Target, a bacterial HicB-like antitoxin domain-containing protein: MHYPIIIEWGDERTATGIQIPDIPGAVTAGDTFEEAYDAAIEIAQILLQQMETHGLDIPVPTSVSEHRGNPEFSGKGWGMLTI

Starting binder, a 123-residue nanobody: QVQLVESGGGLVQAGGSLRLSCAASGRRLKYAVMAWFRQAPGKEREFVAAVTWDGSTYYADSVKGRFTISRDNAKNTVFLQMNSLKPEDTAVYYCAANLSASLSGLATGVYYWGQGTQVTVSS

Co-folded model of the target and the binder:
Amino acid sequence: MHYPIIIEWGDERTATGIQIPDIPGAVTAGDTFEEAYDAAIEIAQILLQQMETHGLDIPVPTSVSEHRGNPEFSGKGWGMLTI
Amino acid sequence: QVQLVESGGGLVQAGGSLRLSCAASGRRLKYAVMAWFRQAPGKEREFVAAVTWDGSTYYADSVKGRFTISRDNAKNTVFLQMNSLKPEDTAVYYCAANLSASLSGLATGVYYWGQGTQVTVSS
């Protein structure tokens, strides 16, 4: 499964943030991109497993292009998260 | 993996104070939401307090003004200072963590639990 991620780059005084728009509640932060990304992998795996356990449909990944017109995400970085 | 270990529980008279500690290991939790929950015999586990990465705090109405949550990220530890304790505060207290950086993530569920520490408040 390849989910798009939204990246808000931090600096020496602010955290780097990662959000997975297709997975509600999957918002993480870190002092580095790698810290935020590793946390995003872990929380996404947990949330998807909980959805399966409760008989809920697994979110179908969207594409980055589907989100480019959303003003809430304007100016953000984009990446992919494989799980 | 995250492991959470609570300490500081015990028996205390009504009106007294206790300070609970929760030591975390396996992952740095600086950007996680940390929380305390409690469960009295025969009742459902209930929210007590939470602290976000930016230091914002949130409390159940039943404990506001009496309990204070705090964190020490250098020690990967979260605390619950409990003052003016009442018999209804008697419960097993659980440390909890969600890797989400926002409080809305806590609403999706708590992902890591400690084993709990007993707090008993006598009349």

The site on the target spans helical residues Glu35, Asp38, Ala39, Glu42, Ile43, Ile46, Leu47 and Gln50, strand residues Glu8 and Val27 through Gly30, and loop residues Ala15, Pro24, Gly25 and Asp31. All structures and binding effects here are computed, and none comes from experiment. Numbering runs sequentially along each chain, without an antibody scheme. Mutations are always in the binder, and each variant is compared with the reference, the best design up to that point.

The first variant is p.Ser100Leu + p.Thr108Ala + p.Tyr112Asn, all in CDR3. The starting design has no reliable bound arrangement, so the original residues have no assignable contacts. Predicted binding is reduced. The variant cannot be placed with confidence either, leaving no structural basis for blaming any one mutation.

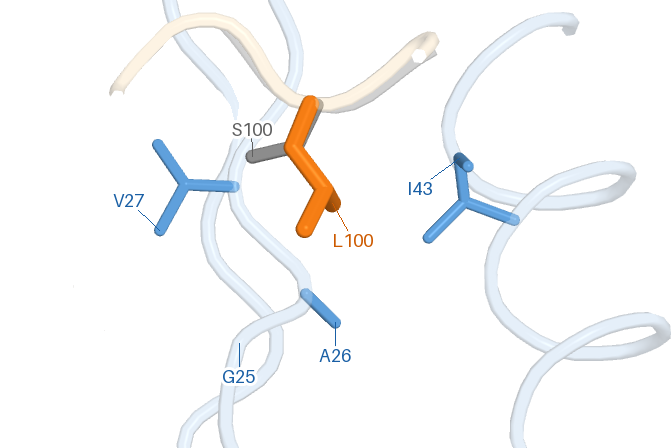
The p.Ser100Leu position with target Gly25, Ala26, Val27 and Ile43; in close-ups the old side chain is gray, the new one orange and target residues blue. Here and below, any dashes link polar atoms that lie close in one sampled model; the text follows the consensus of the predictions, so the two can differ.

Next, p.Met34Leu + p.Trp53Tyr alters CDR1 and CDR2 of the same starting design, again with no known contacts. The result is a predicted gain, and this variant becomes the reference. The nanobody now has a defined position on the target, although neither Leu34 nor Tyr53 touches it consistently. The benefit may come indirectly through loop shape, and the two mutations cannot be separated.

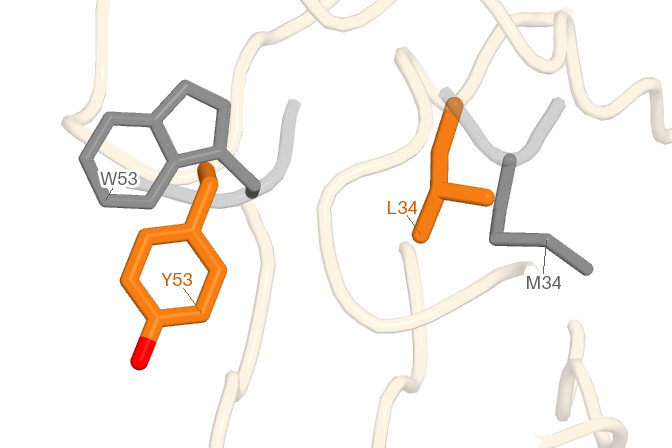
Close-up of p.Met34Leu + p.Trp53Tyr, with no target residue near enough to draw.

The variant p.Arg28Lys + p.Leu99Phe + p.Gly109Ala changes three residues at the interface. In CDR1, Arg28 rests against target Asp38 and forms a salt bridge with Glu42. In CDR3, Leu99 lies against target Glu42 and Ile43, while Gly109 grazes Gln50. Predicted binding is reduced, and the placement becomes uncertain. Lysine's shorter reach, phenylalanine's bulk or the added methyl at 109 could each be responsible.

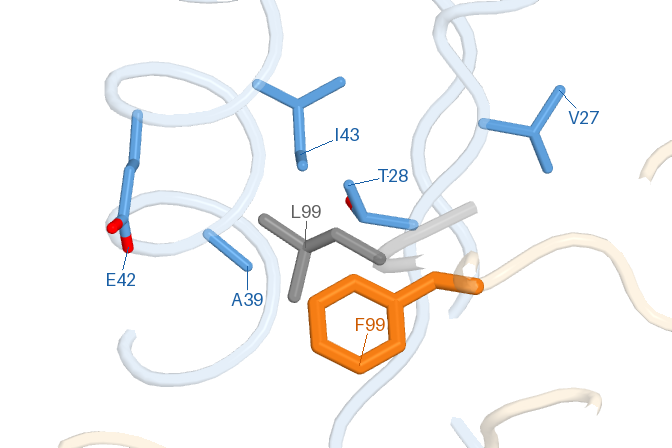
The p.Leu99Phe position with target Val27, Thr28, Ala39, Glu42 and Ile43.

With p.Ser100Gln, the mutation falls on a CDR3 serine that hydrogen-bonds to the backbone of target Gly25 and Val27. A large predicted loss follows, with no dependable model of the complex. Glutamine can also form hydrogen bonds, but its polar group sits farther from the main chain, probably too far for a spot so close to the target backbone.

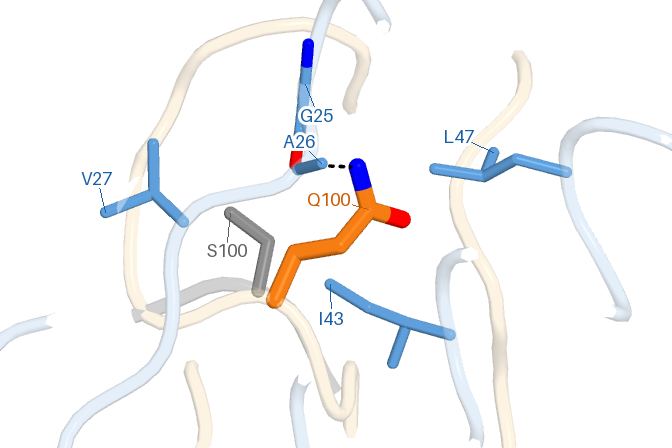
Close-up of p.Ser100Gln with target Gly25, Ala26, Val27, Ile43 and Leu47.

In CDR1, p.Leu29Ser replaces a leucine that has no persistent contact with the target. The mutation is predicted to stabilize the complex and is carried forward. Ser29 makes no lasting contact either, so the interface offers no direct explanation. A small polar residue may help the loop present its neighbors.

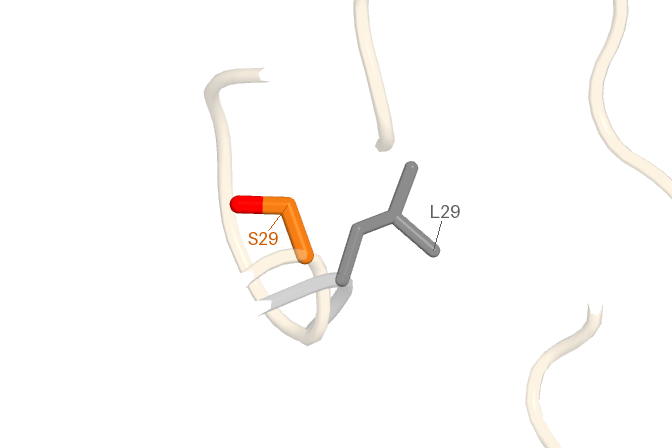
Close-up of p.Leu29Ser, where no target residue lies within drawing range.

The combination p.Tyr31Leu + p.Ser104Gly + p.Thr108Arg spans CDR1 and CDR3. Tyr31 lies across target Ala15, Ala29, Gly30 and Asp31, and hydrogen-bonds to that aspartate. Ser104 brushes target Gly25 and Val27, and Thr108 sits against Leu47. Predicted binding is sharply reduced, and no clear binding mode remains. Removing the aromatic ring, loosening CDR3 and putting a charge beside a leucine are all plausible costs.

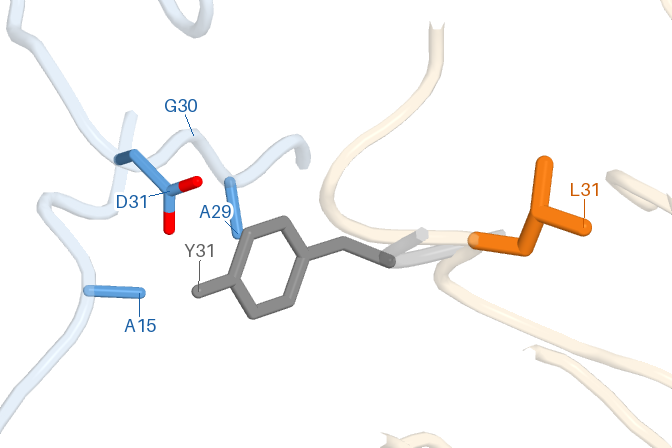
The p.Tyr31Leu position, overlaid on the reference pose, with target Ala15, Ala29, Gly30 and Asp31.

The single mutation p.Ala32Arg puts a long, positive side chain in place of a CDR1 alanine with no steady target partner. It is predicted to destabilize the complex strongly. The variant has no reliable pose, so contacts cannot explain the result. Arginine may be hard to accommodate among the present neighboring residues.

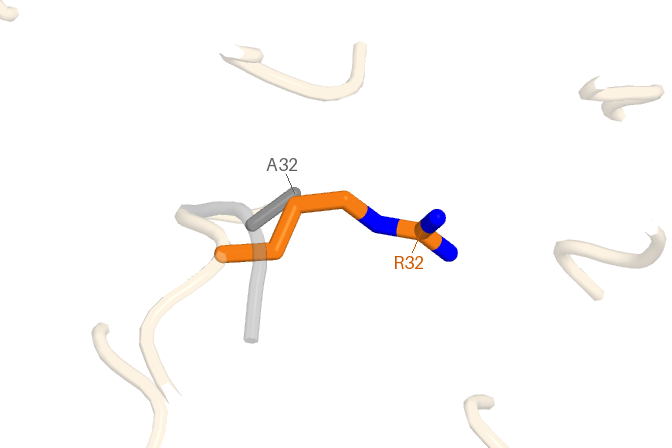
Close-up of p.Ala32Arg on the reference pose, with no target residue close enough to show.

In p.Ala32Arg + p.Asp54Arg, the same mutation is paired with a charge reversal in CDR2. Neither original residue engages the target consistently. The outcome is a large predicted loss, again without a trustworthy placement. Extra positive charge is evidently not sufficient, even though the site carries several carboxylates.

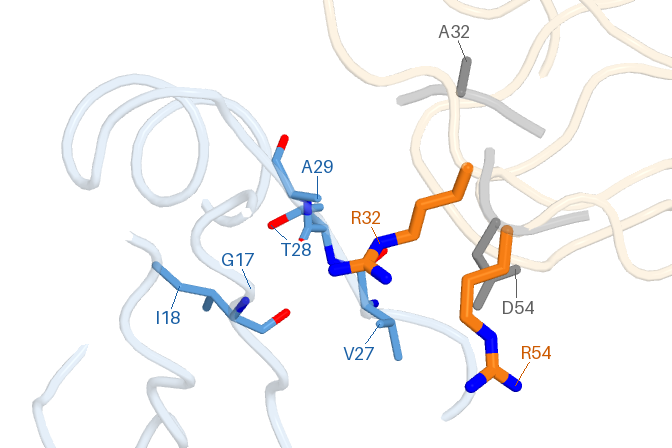
Overlay of p.Ala32Arg + p.Asp54Arg on the reference pose, with target Gly17, Ile18, Val27, Thr28 and Ala29.

The pairing p.Ala32Arg + p.Thr52Asp instead adds a negative charge to CDR2, where Thr52, like Ala32, has no regular target contact. Predicted binding is greatly reduced and the bound arrangement is unresolved. Aspartate at 52 does not by itself offset the cost of Arg32.

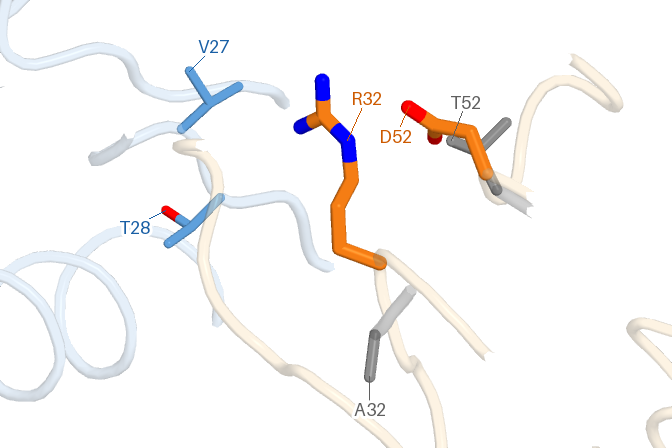
Overlay of p.Ala32Arg + p.Thr52Asp on the reference pose, with target Val27 and Thr28.

The mutation p.Arg28Tyr tests the arginine that, in the current reference, lies against target Asp38 and Ala39 and pairs with Glu42. This gives a predicted loss. Tyr28 packs against those same residues, but the salt bridge is gone. A ring can cover this part of the helix, yet apparently cannot replace the charge pairing.

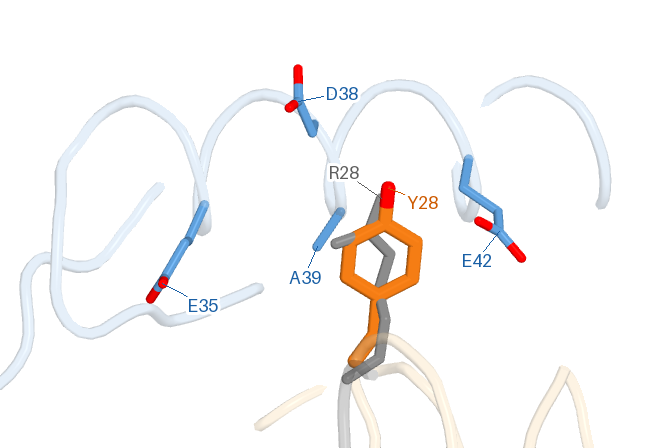
Close-up of p.Arg28Tyr with target Glu35, Asp38, Ala39 and Glu42.

With p.Arg28Gly + p.Ala32Arg, the arginine effectively moves along CDR1, from its place against target Asp38, Ala39 and Glu42 to a position without steady contacts. The complex is predicted to be much less stable, and no convincing pose emerges. Glycine offers neither packing nor charge, but p.Ala32Arg alone is already costly, so the share due to Gly28 is unknown.

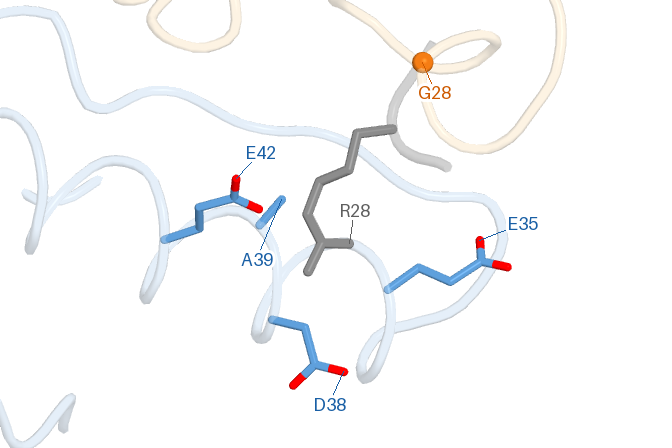
The p.Arg28Gly position, superposed on the reference pose, with target Glu35, Asp38, Ala39 and Glu42.

Taken alone, p.Thr52Asp changes only the CDR2 threonine that lacks a consistent target partner. Predicted binding is essentially unchanged, and the reference is retained. Asp52 also stays out of steady contact, which probably explains why its charge is tolerated.

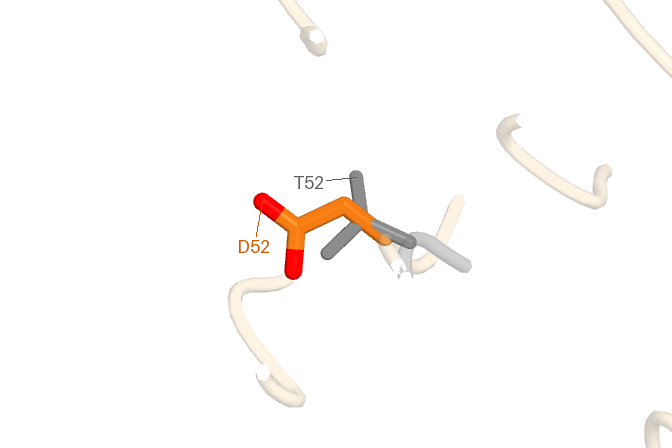
Close-up of p.Thr52Asp, with no target residue near enough to appear.

The mutation p.Arg28Gln substitutes a neutral amide for the group that bridges to target Glu42 and packs along Asp38 and Ala39. The predicted loss is large. Gln28 still touches Ala39 and hydrogen-bonds to Glu42, but no longer packs against Asp38. A neutral hydrogen bond seems a poor substitute for the salt bridge, and the reduced coverage may explain why glutamine fares worse than tyrosine.

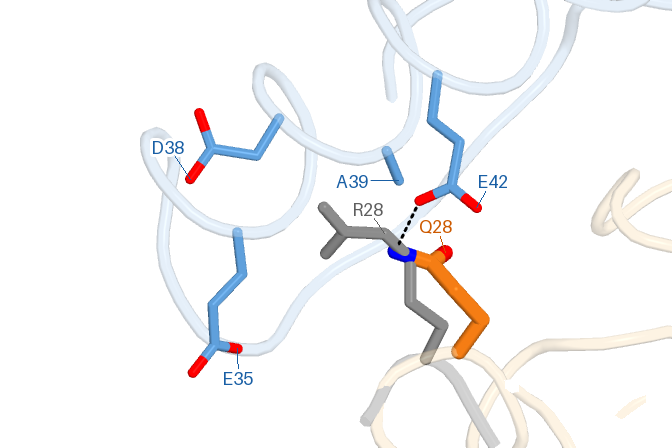
Close-up of p.Arg28Gln with target Glu35, Asp38, Ala39 and Glu42.

At the same position, p.Arg28Pro puts a rigid ring in place of the arginine contacting target Asp38, Ala39 and Glu42. This is predicted to destabilize the complex markedly. Pro28 sits farther along the helix, against Glu42 and Ile46, with no salt bridge. The missing charge likely matters, and proline may also constrain CDR1 unfavorably.

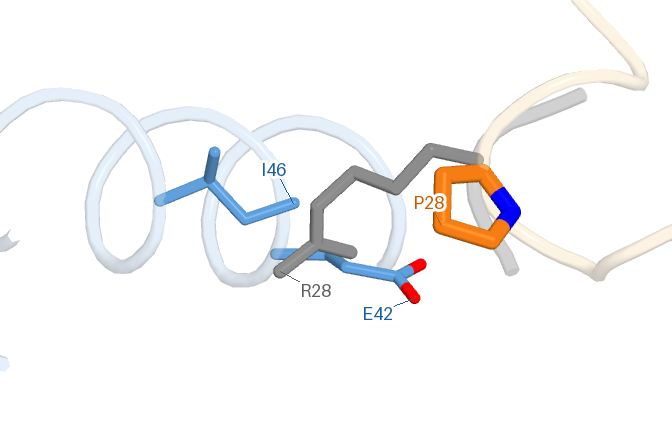
Close-up of p.Arg28Pro, with the reference overlaid on the variant's pose, and target Glu42 and Ile46.

Nearby, p.Lys30Gly removes the CDR1 side chain that forms a salt bridge with target Asp31. Predicted binding falls steeply, and the nanobody can no longer be positioned reliably. The charge pair probably helps anchor the loop, although the flexibility of glycine could add to the loss.

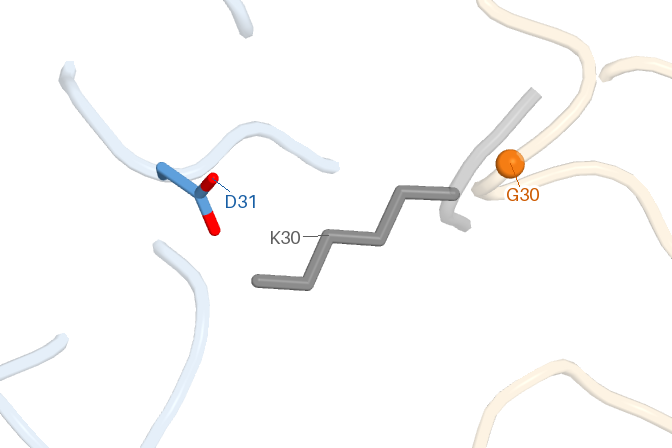
Close-up of p.Lys30Gly with target Asp31.

The variant p.Ala32Arg + p.Thr52Asp + p.Asp54Arg combines three mutations seen earlier, all at positions without steady target contacts in the reference. It yields a large predicted gain and becomes the new reference. Arg32 forms a salt bridge with target Glu42, and Arg54 forms one with Glu8. Binder Tyr53 now packs against target Ala29, and Leu99 gains contact with Ile46 as Val110 loses its packing there.

The effects are not additive, since Arg32 gives a large predicted loss alone or with either partner. Asp52 still has no steady target contact, yet it is the only difference from p.Ala32Arg + p.Asp54Arg. One possibility is that it balances or orients the arginines within the binder. The CDR2 pair is not tested without Arg32, so that residue's own contribution remains uncertain.

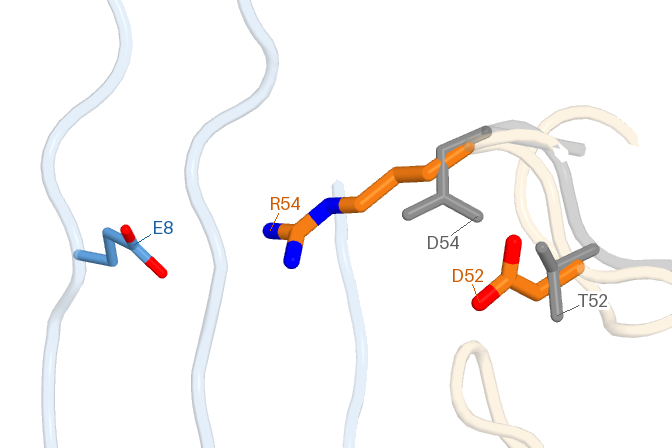
Close-up of p.Thr52Asp and p.Asp54Arg with target Glu8.

On this background comes p.Arg28Lys + p.Tyr31Arg + p.Val110Thr. Arg28 contacts target Asp38, Ala39 and Glu42, Tyr31 covers Ala15 and Ala29 through Asp31, and Val110 in CDR3 lightly touches Ile46, Leu47 and Gln50. Predicted binding is much reduced, and the nanobody adopts a different pose. Lys28 packs against target Asp11 and hydrogen-bonds to its backbone, with a further main-chain bond to Glu12. Arg31 bonds to the backbone of Glu8 and Ala15 and lies against Glu8 and Thr14, while Thr110 has no lasting contact. These interactions apparently fail to replace the original ones, though no single mutation can be blamed.

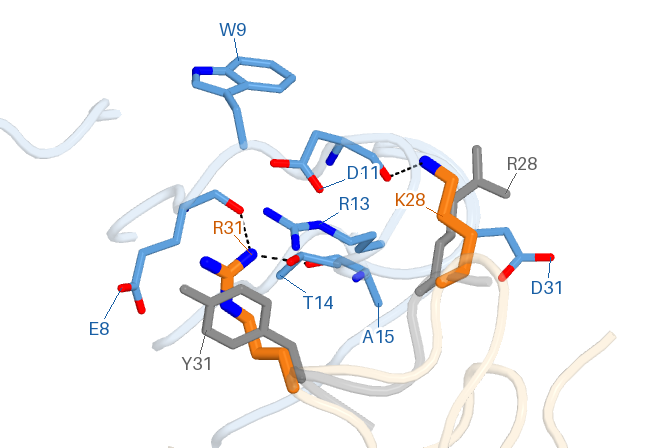
Close-up of p.Arg28Lys and p.Tyr31Arg, with the reference overlaid on the variant's pose, and target Glu8, Trp9, Asp11, Arg13, Thr14, Ala15 and Asp31.

On its own, p.Tyr31Leu replaces the ring that covers target Ala15, Ala29, Gly30 and Asp31, along with the hydrogen bond to Asp31. A large predicted loss results, with no well-defined complex. Hydrophobicity alone seems insufficient: leucine is branched rather than flat, and has no hydroxyl.

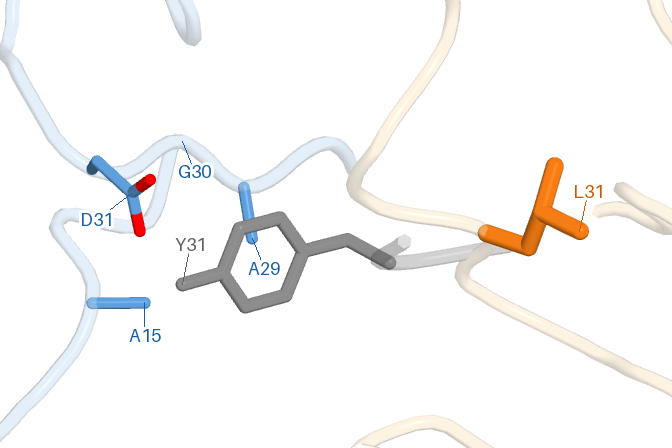
Overlay of p.Tyr31Leu on the reference pose, with target Ala15, Ala29, Gly30 and Asp31.

The mutation p.Tyr31Gly removes that side chain entirely, including its packing from target Ala15 to Asp31 and its hydrogen bond. It is predicted to destabilize the complex severely, and the pose is again uncertain. Together with the leucine result, this suggests that the patch of small target residues suits a broad ring with a polar tip, although the roles of ring and hydroxyl are not separated.

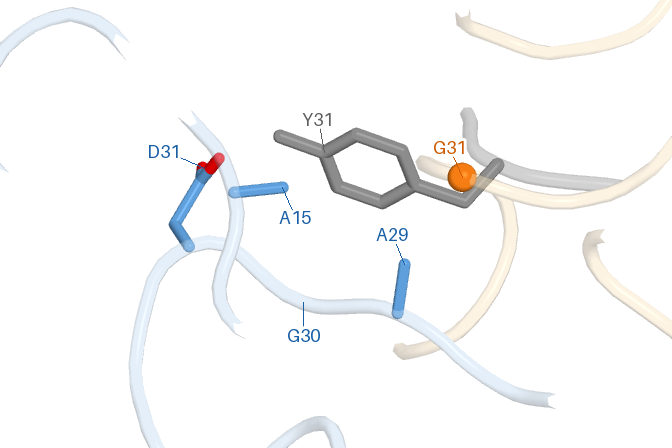
Close-up of p.Tyr31Gly with target Ala15, Ala29, Gly30 and Asp31.

The best design overall carries p.Leu29Ser + p.Ala32Arg + p.Met34Leu + p.Thr52Asp + p.Trp53Tyr + p.Asp54Arg. Its predicted binding is greatly improved over the start, and its interface is modelled with confidence.

Final sequence: QVQLVESGGGLVQAGGSLRLSCAASGRRSKYRVLAWFRQAPGKEREFVAAVDYRGSTYYADSVKGRFTISRDNAKNTVFLQMNSLKPEDTAVYYCAANLSASLSGLATGVYYWGQGTQVTVSS

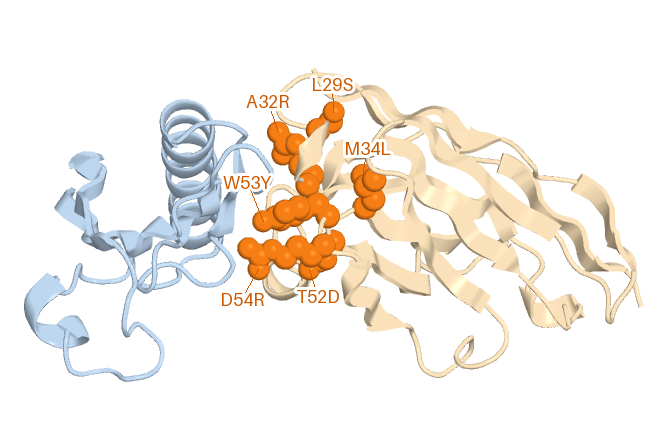
The whole final complex, with the target pale blue, the binder pale orange and the side chains that differ from the start as orange spheres.

For this target, the predictions favor positive side chains placed to meet particular carboxylates. Binder Arg28 and Arg32 pair with target Glu42, Lys30 with Asp31, and Arg54 with Glu8. Arg32 and Arg54 are favored as a set with Asp52. Position 31 favors tyrosine, lying over target Ala15, Ala29 and Gly30 and hydrogen-bonding to Asp31, while Tyr53 adds packing against Ala29.

In CDR3, the models favor compact residues beside the target strand. Ser100 bonds to the backbone of target Gly25 and Val27, Ala101 makes a main-chain bond to Val27 and packs against it and Thr28, and Ser102 also rests on Val27. On the helix, binder Leu99 meets Ile43 and Ile46, and Thr108 lies against Leu47 while its backbone bonds to Gln50. Of these CDR3 residues, only Ser100 is tested in isolation. Without steady target contact, Ser29 is favored, as is Leu34 introduced together with Tyr53.

The predictions argue against neutral replacements for Arg28, glycine at 30, leucine or glycine at 31, a longer side chain such as glutamine at 100, and Arg32 without both of its CDR2 partners.